Mutational analysis of a minibinder against a polysaccharide deacetylase family protein

The starting design is a 68-residue minibinder with three helices, set against a polysaccharide deacetylase family protein from Pseudomonadota. All structures and outcomes described here are computed, and none has been measured.

Target sequence: MSQGTHVNVRNETPPPLRRLDGRTSRICLTFDDGPDPEWTPRFLDVLEEARVRATFFVVGHAARRYRTLLRHIAAAGHEIGNHTYAHRHPWTLTPTDARREVEDGSAAIADVLGQAPRLFRPPHGRLRPTMTEAAGAQGQRTVLWSLSARDWGAFAQASRIESRLSRAAAGDIVLMHDGRNRRNHPWETLHALPALLGRLRKAGLEPKPIPPQAATGRRQKHTGPSQPAGSRGGARAAVGSVSSP

Starting design: MTKEEFEEYIKKTNKEFEEEMKVMKKWYEEDPSYYGFKGKTKKWIDKYIKRFYKFWEKILKKQWKKFK

A model of the two together, with the target as the first chain:
Amino acid sequence: MSQGTHVNVRNETPPPLRRLDGRTSRICLTFDDGPDPEWTPRFLDVLEEARVRATFFVVGHAARRYRTLLRHIAAAGHEIGNHTYAHRHPWTLTPTDARREVEDGSAAIADVLGQAPRLFRPPHGRLRPTMTEAAGAQGQRTVLWSLSARDWGAFAQASRIESRLSRAAAGDIVLMHDGRNRRNHPWETLHALPALLGRLRKAGLEPKPIPPQAATGRRQKHTGPSQPAGSRGGARAAVGSVSSP
Amino acid sequence: MTKEEFEEYIKKTNKEFEEEMKVMKKWYEEDPSYYGFKGKTKKWIDKYIKRFYKFWEKILKKQWKKFK
Repeated sequence: MSQGTHVNVRNETPPPLRRLDGRTSRICLTFDDGPDPEWTPRFLDVLEEARVRATFFVVGHAARRYRTLLRHIAAAGHEIGNHTYAHRHPWTLTPTDARREVEDGSAAIADVLGQAPRLFRPPHGRLRPTMTEAAGAQGQRTVLWSLSARDWGAFAQASRIESRLSRAAAGDIVLMHDGRNRRNHPWETLHALPALLGRLRKAGLEPKPIPPQAATGRRQKHTGPSQPAGSRGGARAAVGSVSSP
Repeated sequence: MTKEEFEEYIKKTNKEFEEEMKVMKKWYEEDPSYYGFKGKTKKWIDKYIKRFYKFWEKILKKQWKKFK
């Protein structure tokens, strides 16, 4: 029974991971668009003080430029994921260039760390079949999120980030940004982070890196009978939330 | 690159794009909520796909300008 990972009715590539199995006390904090020499070190300090580990989806050209910083992230026990080489918008690429963005991002990280990343997240969360396939061929699981800080744009104040993240729960994969661009507000995220960590500690939730072999977060099917798409995980996820700076 | 080689490249690239679009349509048919289409009407999904084709047309025009 191998041909048919048709148990996965979508295709032979595992579906994107949006959340963890609901029986875990684990929560995964994730940070996109780094390494950023100004902001990433400050996030690392906060995470170290709280004694937690996270997942960083890094842009390949930044990984090559800030090699020492990338090595520090990894040495601190955080997971490193592939966020393409240049963070180009997936819809602006030919299939060949989309594939190359994934492959070059992976190569840049491997050149610096000595091992290929095991996770991939597409720019803006925009799933593109060519990219998910290229990531899978590299042994990388495609990861999205179940809860977003929405730490970009006009409504990215720290108090709003705190409010959005107040419902963080077991199995969540939380989207944040440590990398600065025109729209990301890493200073607001950084300001909100200690309150989030304190709340998680009180709730008994343990921030850990995303395990690359994690089961699909489709716990709505754990009881056997197939469930409509409206089960908790699917309905609660910011479905269609494919936009992210 | 010759004109004939460029035209063959465009033909291959367009074929790859169309195969990719078939996969996206299949995602919608099998589990639209999982792939981010939950609660979206068929009209919205058609508009979303049409927008992706508009981007593709721009890519092709850019490739031809570059060839000249």

Binder helix 1 runs along target T94, P95 and the stretch from L127 to T130. The loop after it reaches target P15 and P16, while helices 2 and 3 lie against target W91 through P95. Each variant is made from the best design so far, the incumbent, and compared with it. Mutations always refer to the binder.

Variant 1 is T13I/E20L/F52M. Binder T13 rests on target T94, and F52 on target W91 and R128. Binder E20 packs against target R128, P129 and T130, forming a salt bridge with R128 and hydrogen bonds to T130, including its backbone. For binding to the target, the combination is predicted to be strongly detrimental. No reliable pose emerges. Leucine cannot replace the polar bonds of a carboxylate, a plausible cause, although the other mutations may contribute.

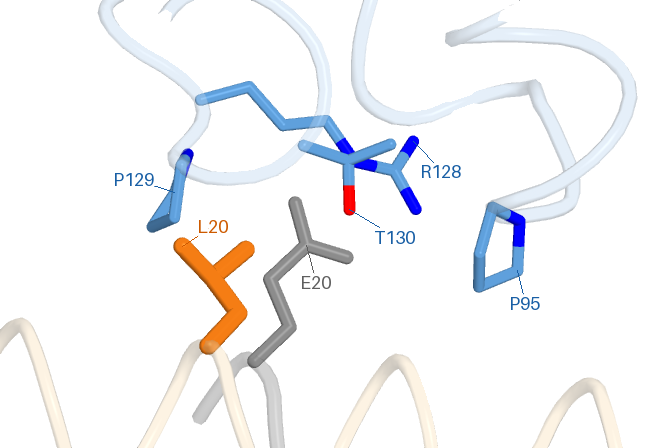
E20L overlaid on the incumbent's pose near target R128, P129 and T130, with the old side chain gray, the new one orange and target residues blue. These views use one predicted model apiece and draw its polar contacts as dashes; some don't hold up in repeat predictions, and the text doesn't count them.

Variant 2, E16H, changes a helix 1 glutamate that packs against target P95. The computed outcome for engagement of the target is a loss, and the binder's placement becomes uncertain. The lost negative charge or the less flexible ring could be responsible, but the packing contact alone does not explain the result.

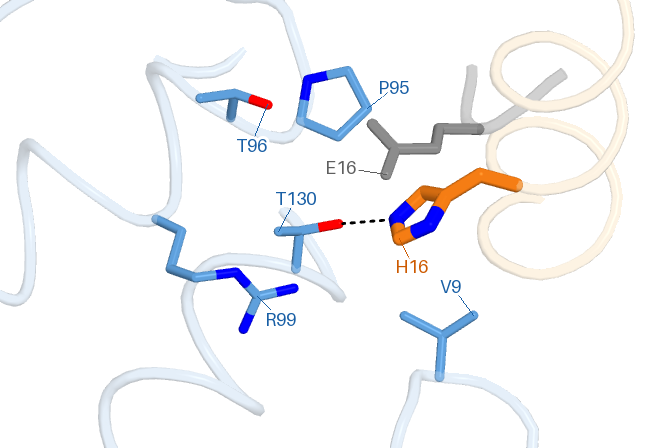
E16H with target P95, T96 and R99.

Variant 3 is F17P/E30Y, both in helix 1, where F17 grazes target P95 and R128 and E30 lies against target R10. Incorporating the pair is expected to reduce affinity sharply. The complex has no dependable arrangement. Proline lacks the backbone NH needed within a helix and may distort helix 1, though its effect cannot be separated from that of E30Y.

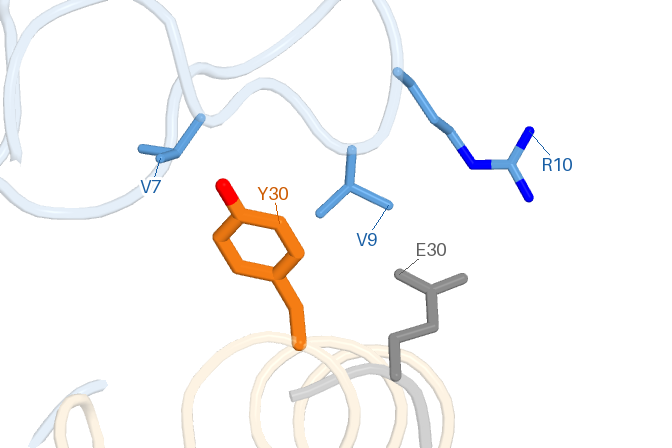
E30Y with target V7, V9 and R10.

Variant 4, E20Y, alters only the glutamate bonded to target R128 and T130. For binding, this mutation is predicted to be highly detrimental, leaving no trustworthy pose. A bulky, neutral ring is probably a poor substitute where a carboxylate pairs with arginine and accepts a backbone hydrogen bond.

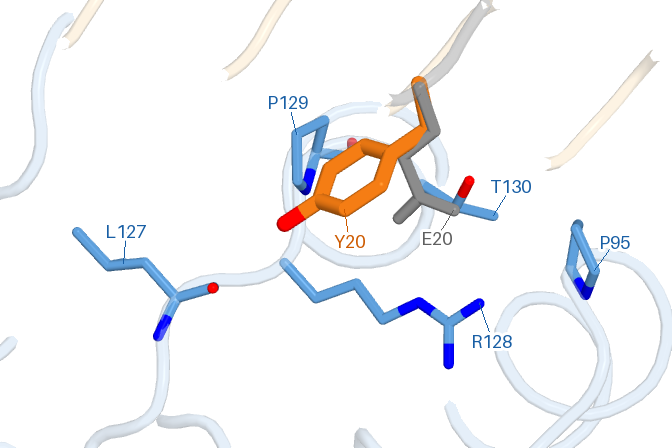
E20Y superimposed on the incumbent's pose, with target R128, P129 and T130.

Variant 5 is E16Y/K38R/I59V. Binder E16 contacts target P95, K38 in the loop has no steady partner, and I59 in helix 3 packs against target T92 and L93. The modelled outcome is a loss of engagement, with the pose unresolved. K38R and I59V are conservative, so suspicion falls on a second ring at position 16, but this variant does not isolate it.

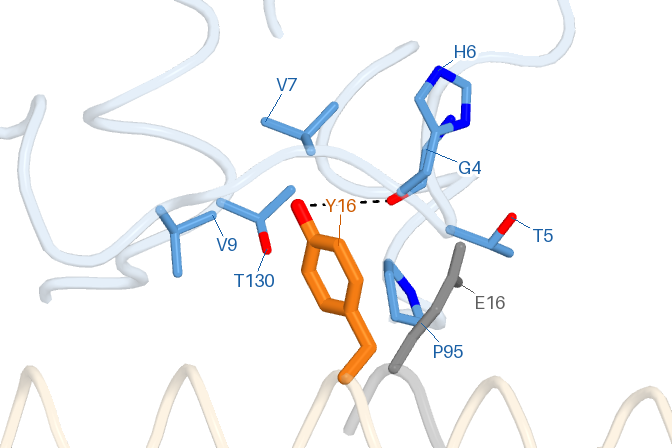
E16Y with target V9, P95 and T130.

Variant 6 is F17D/M24I/K38V. Binder F17 lightly touches target P95 and R128, M24 sits on target P129, and K38 makes no lasting contact. Incorporating these mutations is expected to lower affinity greatly. No credible pose is available to show why. Aspartate at 17 could crowd negative charge between binder E16 and E20, and branched isoleucine may fit P129 less well than flexible methionine.

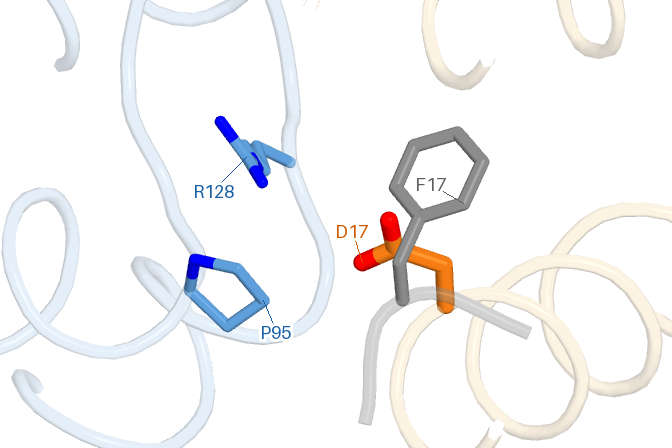
F17D placed on the incumbent's pose beside target P95 and R128.

Variant 7, E16G/E20V/S33D, replaces the glutamates facing target P95 and R128, along with a loop serine that has no consistent contact. For binding, the set is predicted to be severely detrimental. The binder finds no well-defined position. The likely costs are the lost polar bonds at position 20 and a helix loosened by glycine.

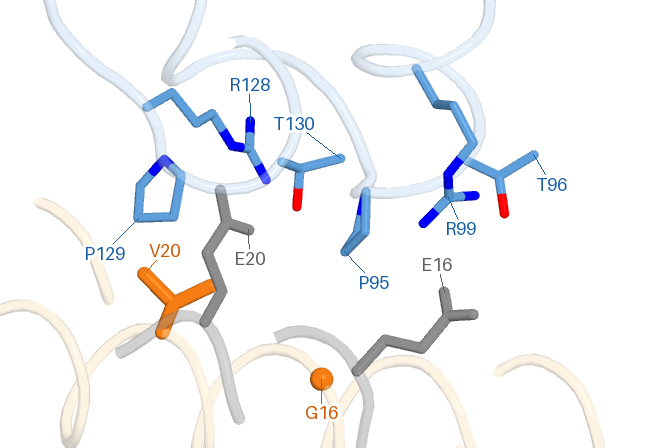
E20V and E16G overlaid on the incumbent's pose, with target P95, R99, R128 and T130.

Variant 8 is E30A/Y35M. Binder E30 packs against target R10, and Y35 in the loop brushes target R18 and L127. The computed outcome for engagement is a loss, without a reliable pose. Either the acid near R10 or the aromatic ring in the loop may matter, and the paired change cannot distinguish them.

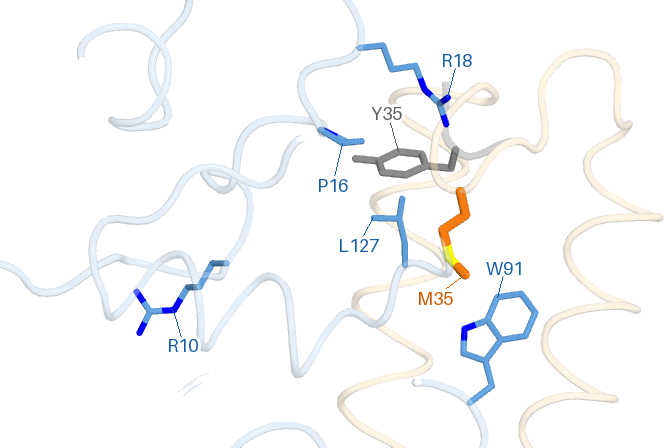
Y35M with target P16, R18 and L127.

Variant 9 is E20V alone, again at the residue that bonds to target R128 and T130. Incorporating it is expected to reduce affinity, and the pose is uncertain. Leucine, tyrosine and valine differ in shape but all lack a carboxylate, which points to that group as the important feature. The loss is smaller than in variant 7, suggesting that E16G, S33D or both added a cost there.

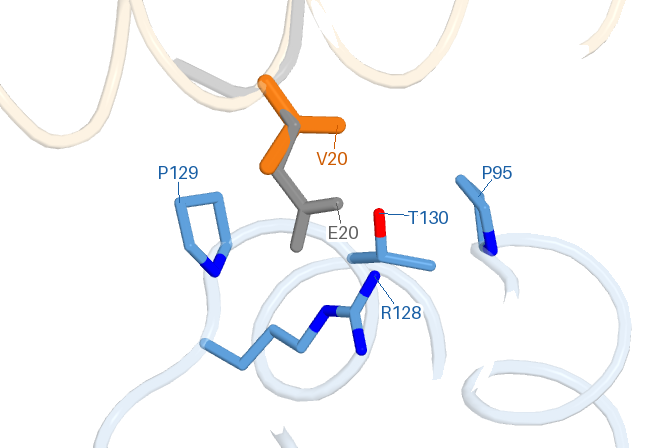
E20V superimposed on the incumbent's pose near target R128, P129 and T130.

Variant 10, K38T/I59N, changes the unpaired loop lysine and the isoleucine lying on target T92 and L93. For binding, the pair is predicted to be detrimental. No dependable placement results. A polar amide may be ill suited to packing against L93, although a contribution from K38T is not excluded.

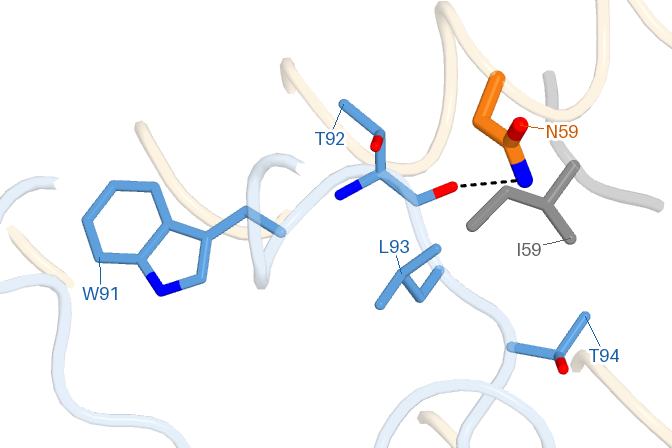
I59N with target W91, T92, L93 and T94.

Variant 11 is E20D/R51F/F52T. Binder E20 bonds to target R128 and T130, while R51 and F52 in helix 2 both pack against target W91, with F52 also reaching R128. The modelled outcome for engagement is an improvement, and this variant becomes the incumbent. D20 retains the R128 salt bridge and the T130 hydrogen bonds and adds a salt bridge to target R10. Neither F51 nor T52 contacts the target steadily.

The pose shifts, so that binder F17, M24 and Y35 now pack against target P95, W91 and P16, respectively. Binder F55 leaves target W91, W56 leaves P95 and I59 leaves T92. A shorter acid and a smaller residue at 52 may let helix 1 and the loop settle closer, but no one mutation can be credited.

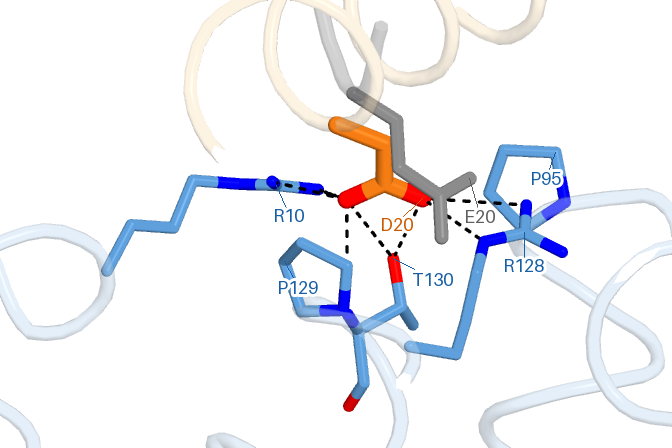
E20D with target R10, R128, P129 and T130.

Variant 12, S33D/Y35K/K38M, falls entirely within the loop. In the new incumbent, Y35 packs against target P16 and L127, while S33 and K38 only skim target R18 and R236, respectively. Incorporating the three mutations is expected to reduce affinity. In a shifted pose, D33 packs against target R18 and forms a salt bridge with R219, and binder M38 and I45 reach target W91. However, K35 has no steady contact, and binder Y34 loses its packing on P16 and its hydrogen bonds to P16 and R18. Removing the ring at 35 plausibly unseats the loop, outweighing the new contacts.

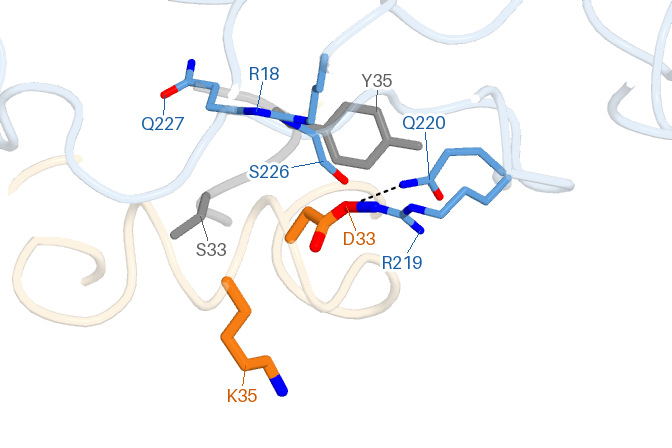
S33D and Y35K with target R18 and R219, the old binder overlaid on the new pose.

Variant 13 is E19N/K40V. Binder E19 in helix 1 makes marginal contact with target R10, and K40 in the loop has no steady partner. For binding, the pair is predicted to be beneficial, and both mutations are carried forward. N19 only grazes target E133, whereas V40 packs against target W91. The pose shifts, giving up the salt bridge from D20 to target R10 and the packing of W56 on target T92, so neither appears essential. A nonpolar side chain against the W91 indole is a reasonable source of the gain, though it is not tested alone.

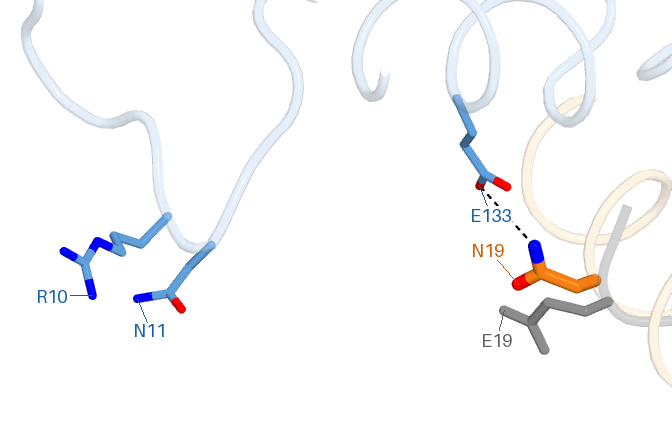
E19N with target R10, N11 and E133.

Variant 14, F17T, replaces a phenylalanine that now packs against target T94 and P95. The computed outcome for engagement is an improvement, making this the incumbent. T17 only just reaches P95, and the pose moves again. Added contact at this position does not explain the gain, but removing the ring may let helix 1 seat more comfortably. Small size alone may not suffice, since proline and aspartate here accompanied large predicted losses, albeit with other mutations and in the starting design.

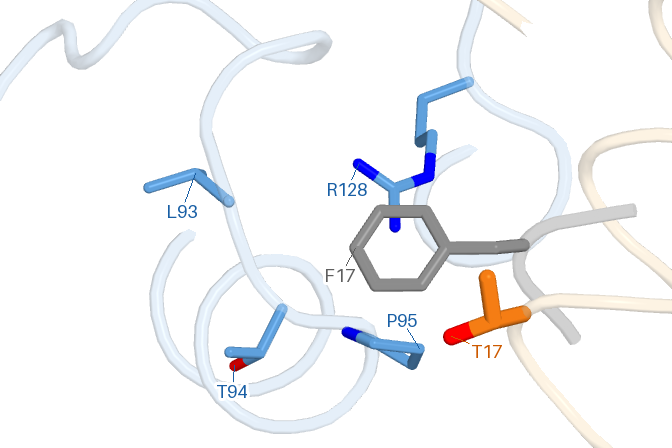
F17T with target T94, P95 and R128.

Variant 15, Y48I, changes a helix 2 tyrosine that packs against target W91 and hydrogen bonds to its backbone. Incorporating it is expected to weaken binding. I48 still touches W91 but cannot make the hydrogen bond. Binder V40 and W44 also lose contact with W91, and the backbone of K38 loses its hydrogen bond to target R126. The tyrosine therefore seems to hold the surrounding residues in place around W91.

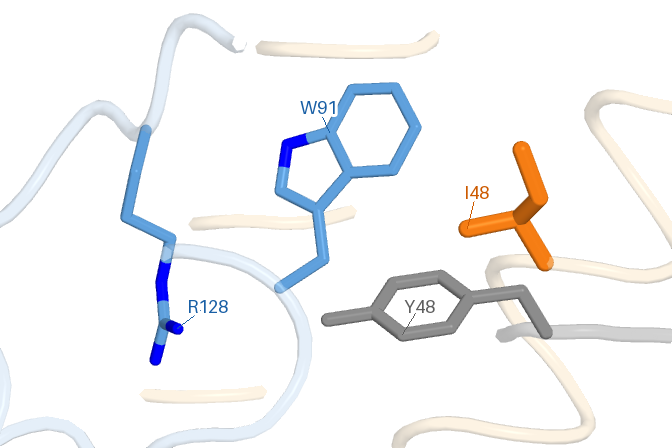
Y48I with target W91 and R128.

Variant 16 is S33E/Y34L/K38D. The backbones of binder S33 and K38 hydrogen bond to target R18 and R126, respectively. Binder Y34 packs against target P15, P16, R18 and R219, with hydrogen bonds to the P16 backbone and, through its own backbone, to R18. For binding, the combination is predicted to be beneficial, and it becomes the incumbent. The pose shifts, but E33 and D38 keep their backbone bonds, and D38 adds a salt bridge to R18. L34 retains only the packing on P15 and R18. A more acidic loop probably suits this arginine-rich surface, although the individual contributions are unresolved.

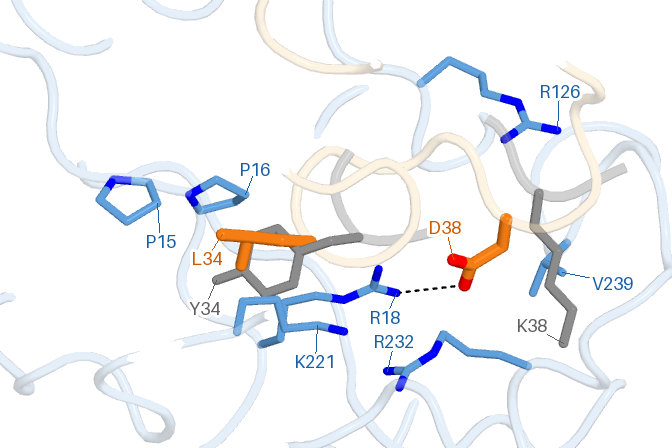
Y34L and K38D with target P15, P16, R18 and R126.

The best design overall is variant 16, which carries F17T/E19N/E20D/S33E/Y34L/K38D/K40V/R51F/F52T. Its predicted binding is far better than that of the starting design, and its interface is modelled with confidence.

Final design: MTKEEFEEYIKKTNKETENDMKVMKKWYEEDPELYGFDGVTKKWIDKYIKFTYKFWEKILKKQWKKFK

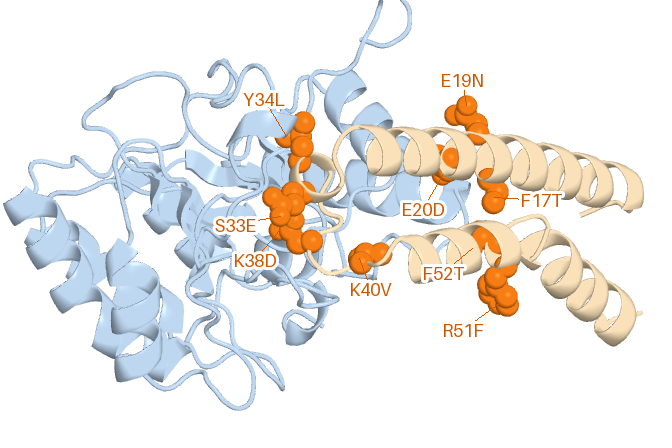
The whole final complex, with the target pale blue, the binder pale orange and side chains that differ from the start shown as orange spheres.

On helix 1, the predictions favor a carboxylate at binder position 20 to engage target R128 and T130, with aspartate in the best design. They also favor keeping E16, which packs against target P95 and, in the final model, forms a salt bridge with R99. Nonpolar V23, M24 and W27 cover target P129, and threonine is preferred to phenylalanine at 17. Binder K12 lies near the like charge of target R99, a possible liability that remains untested.

Around target W91, the predictions favor a hydrophobic enclosure of binder M24, F37, V40, W44 and Y48, with tyrosine at 48 also bonding to the target backbone. Binder W56 covers the adjoining target T92 to T94. In the loop, the favored arrangement has L34 on target P15, an aromatic Y35 on P15, P16 and L127, and an acid at 38 facing R18, supported by backbone hydrogen bonds from position 33 to R18 and from 36 and 38 to R126. The clearest changes to avoid are uncharged residues at 20, histidine at 16 and isoleucine at 48. On weaker evidence from combined mutations, the predictions also disfavor proline or glycine within helix 1 and loss of the ring at 35.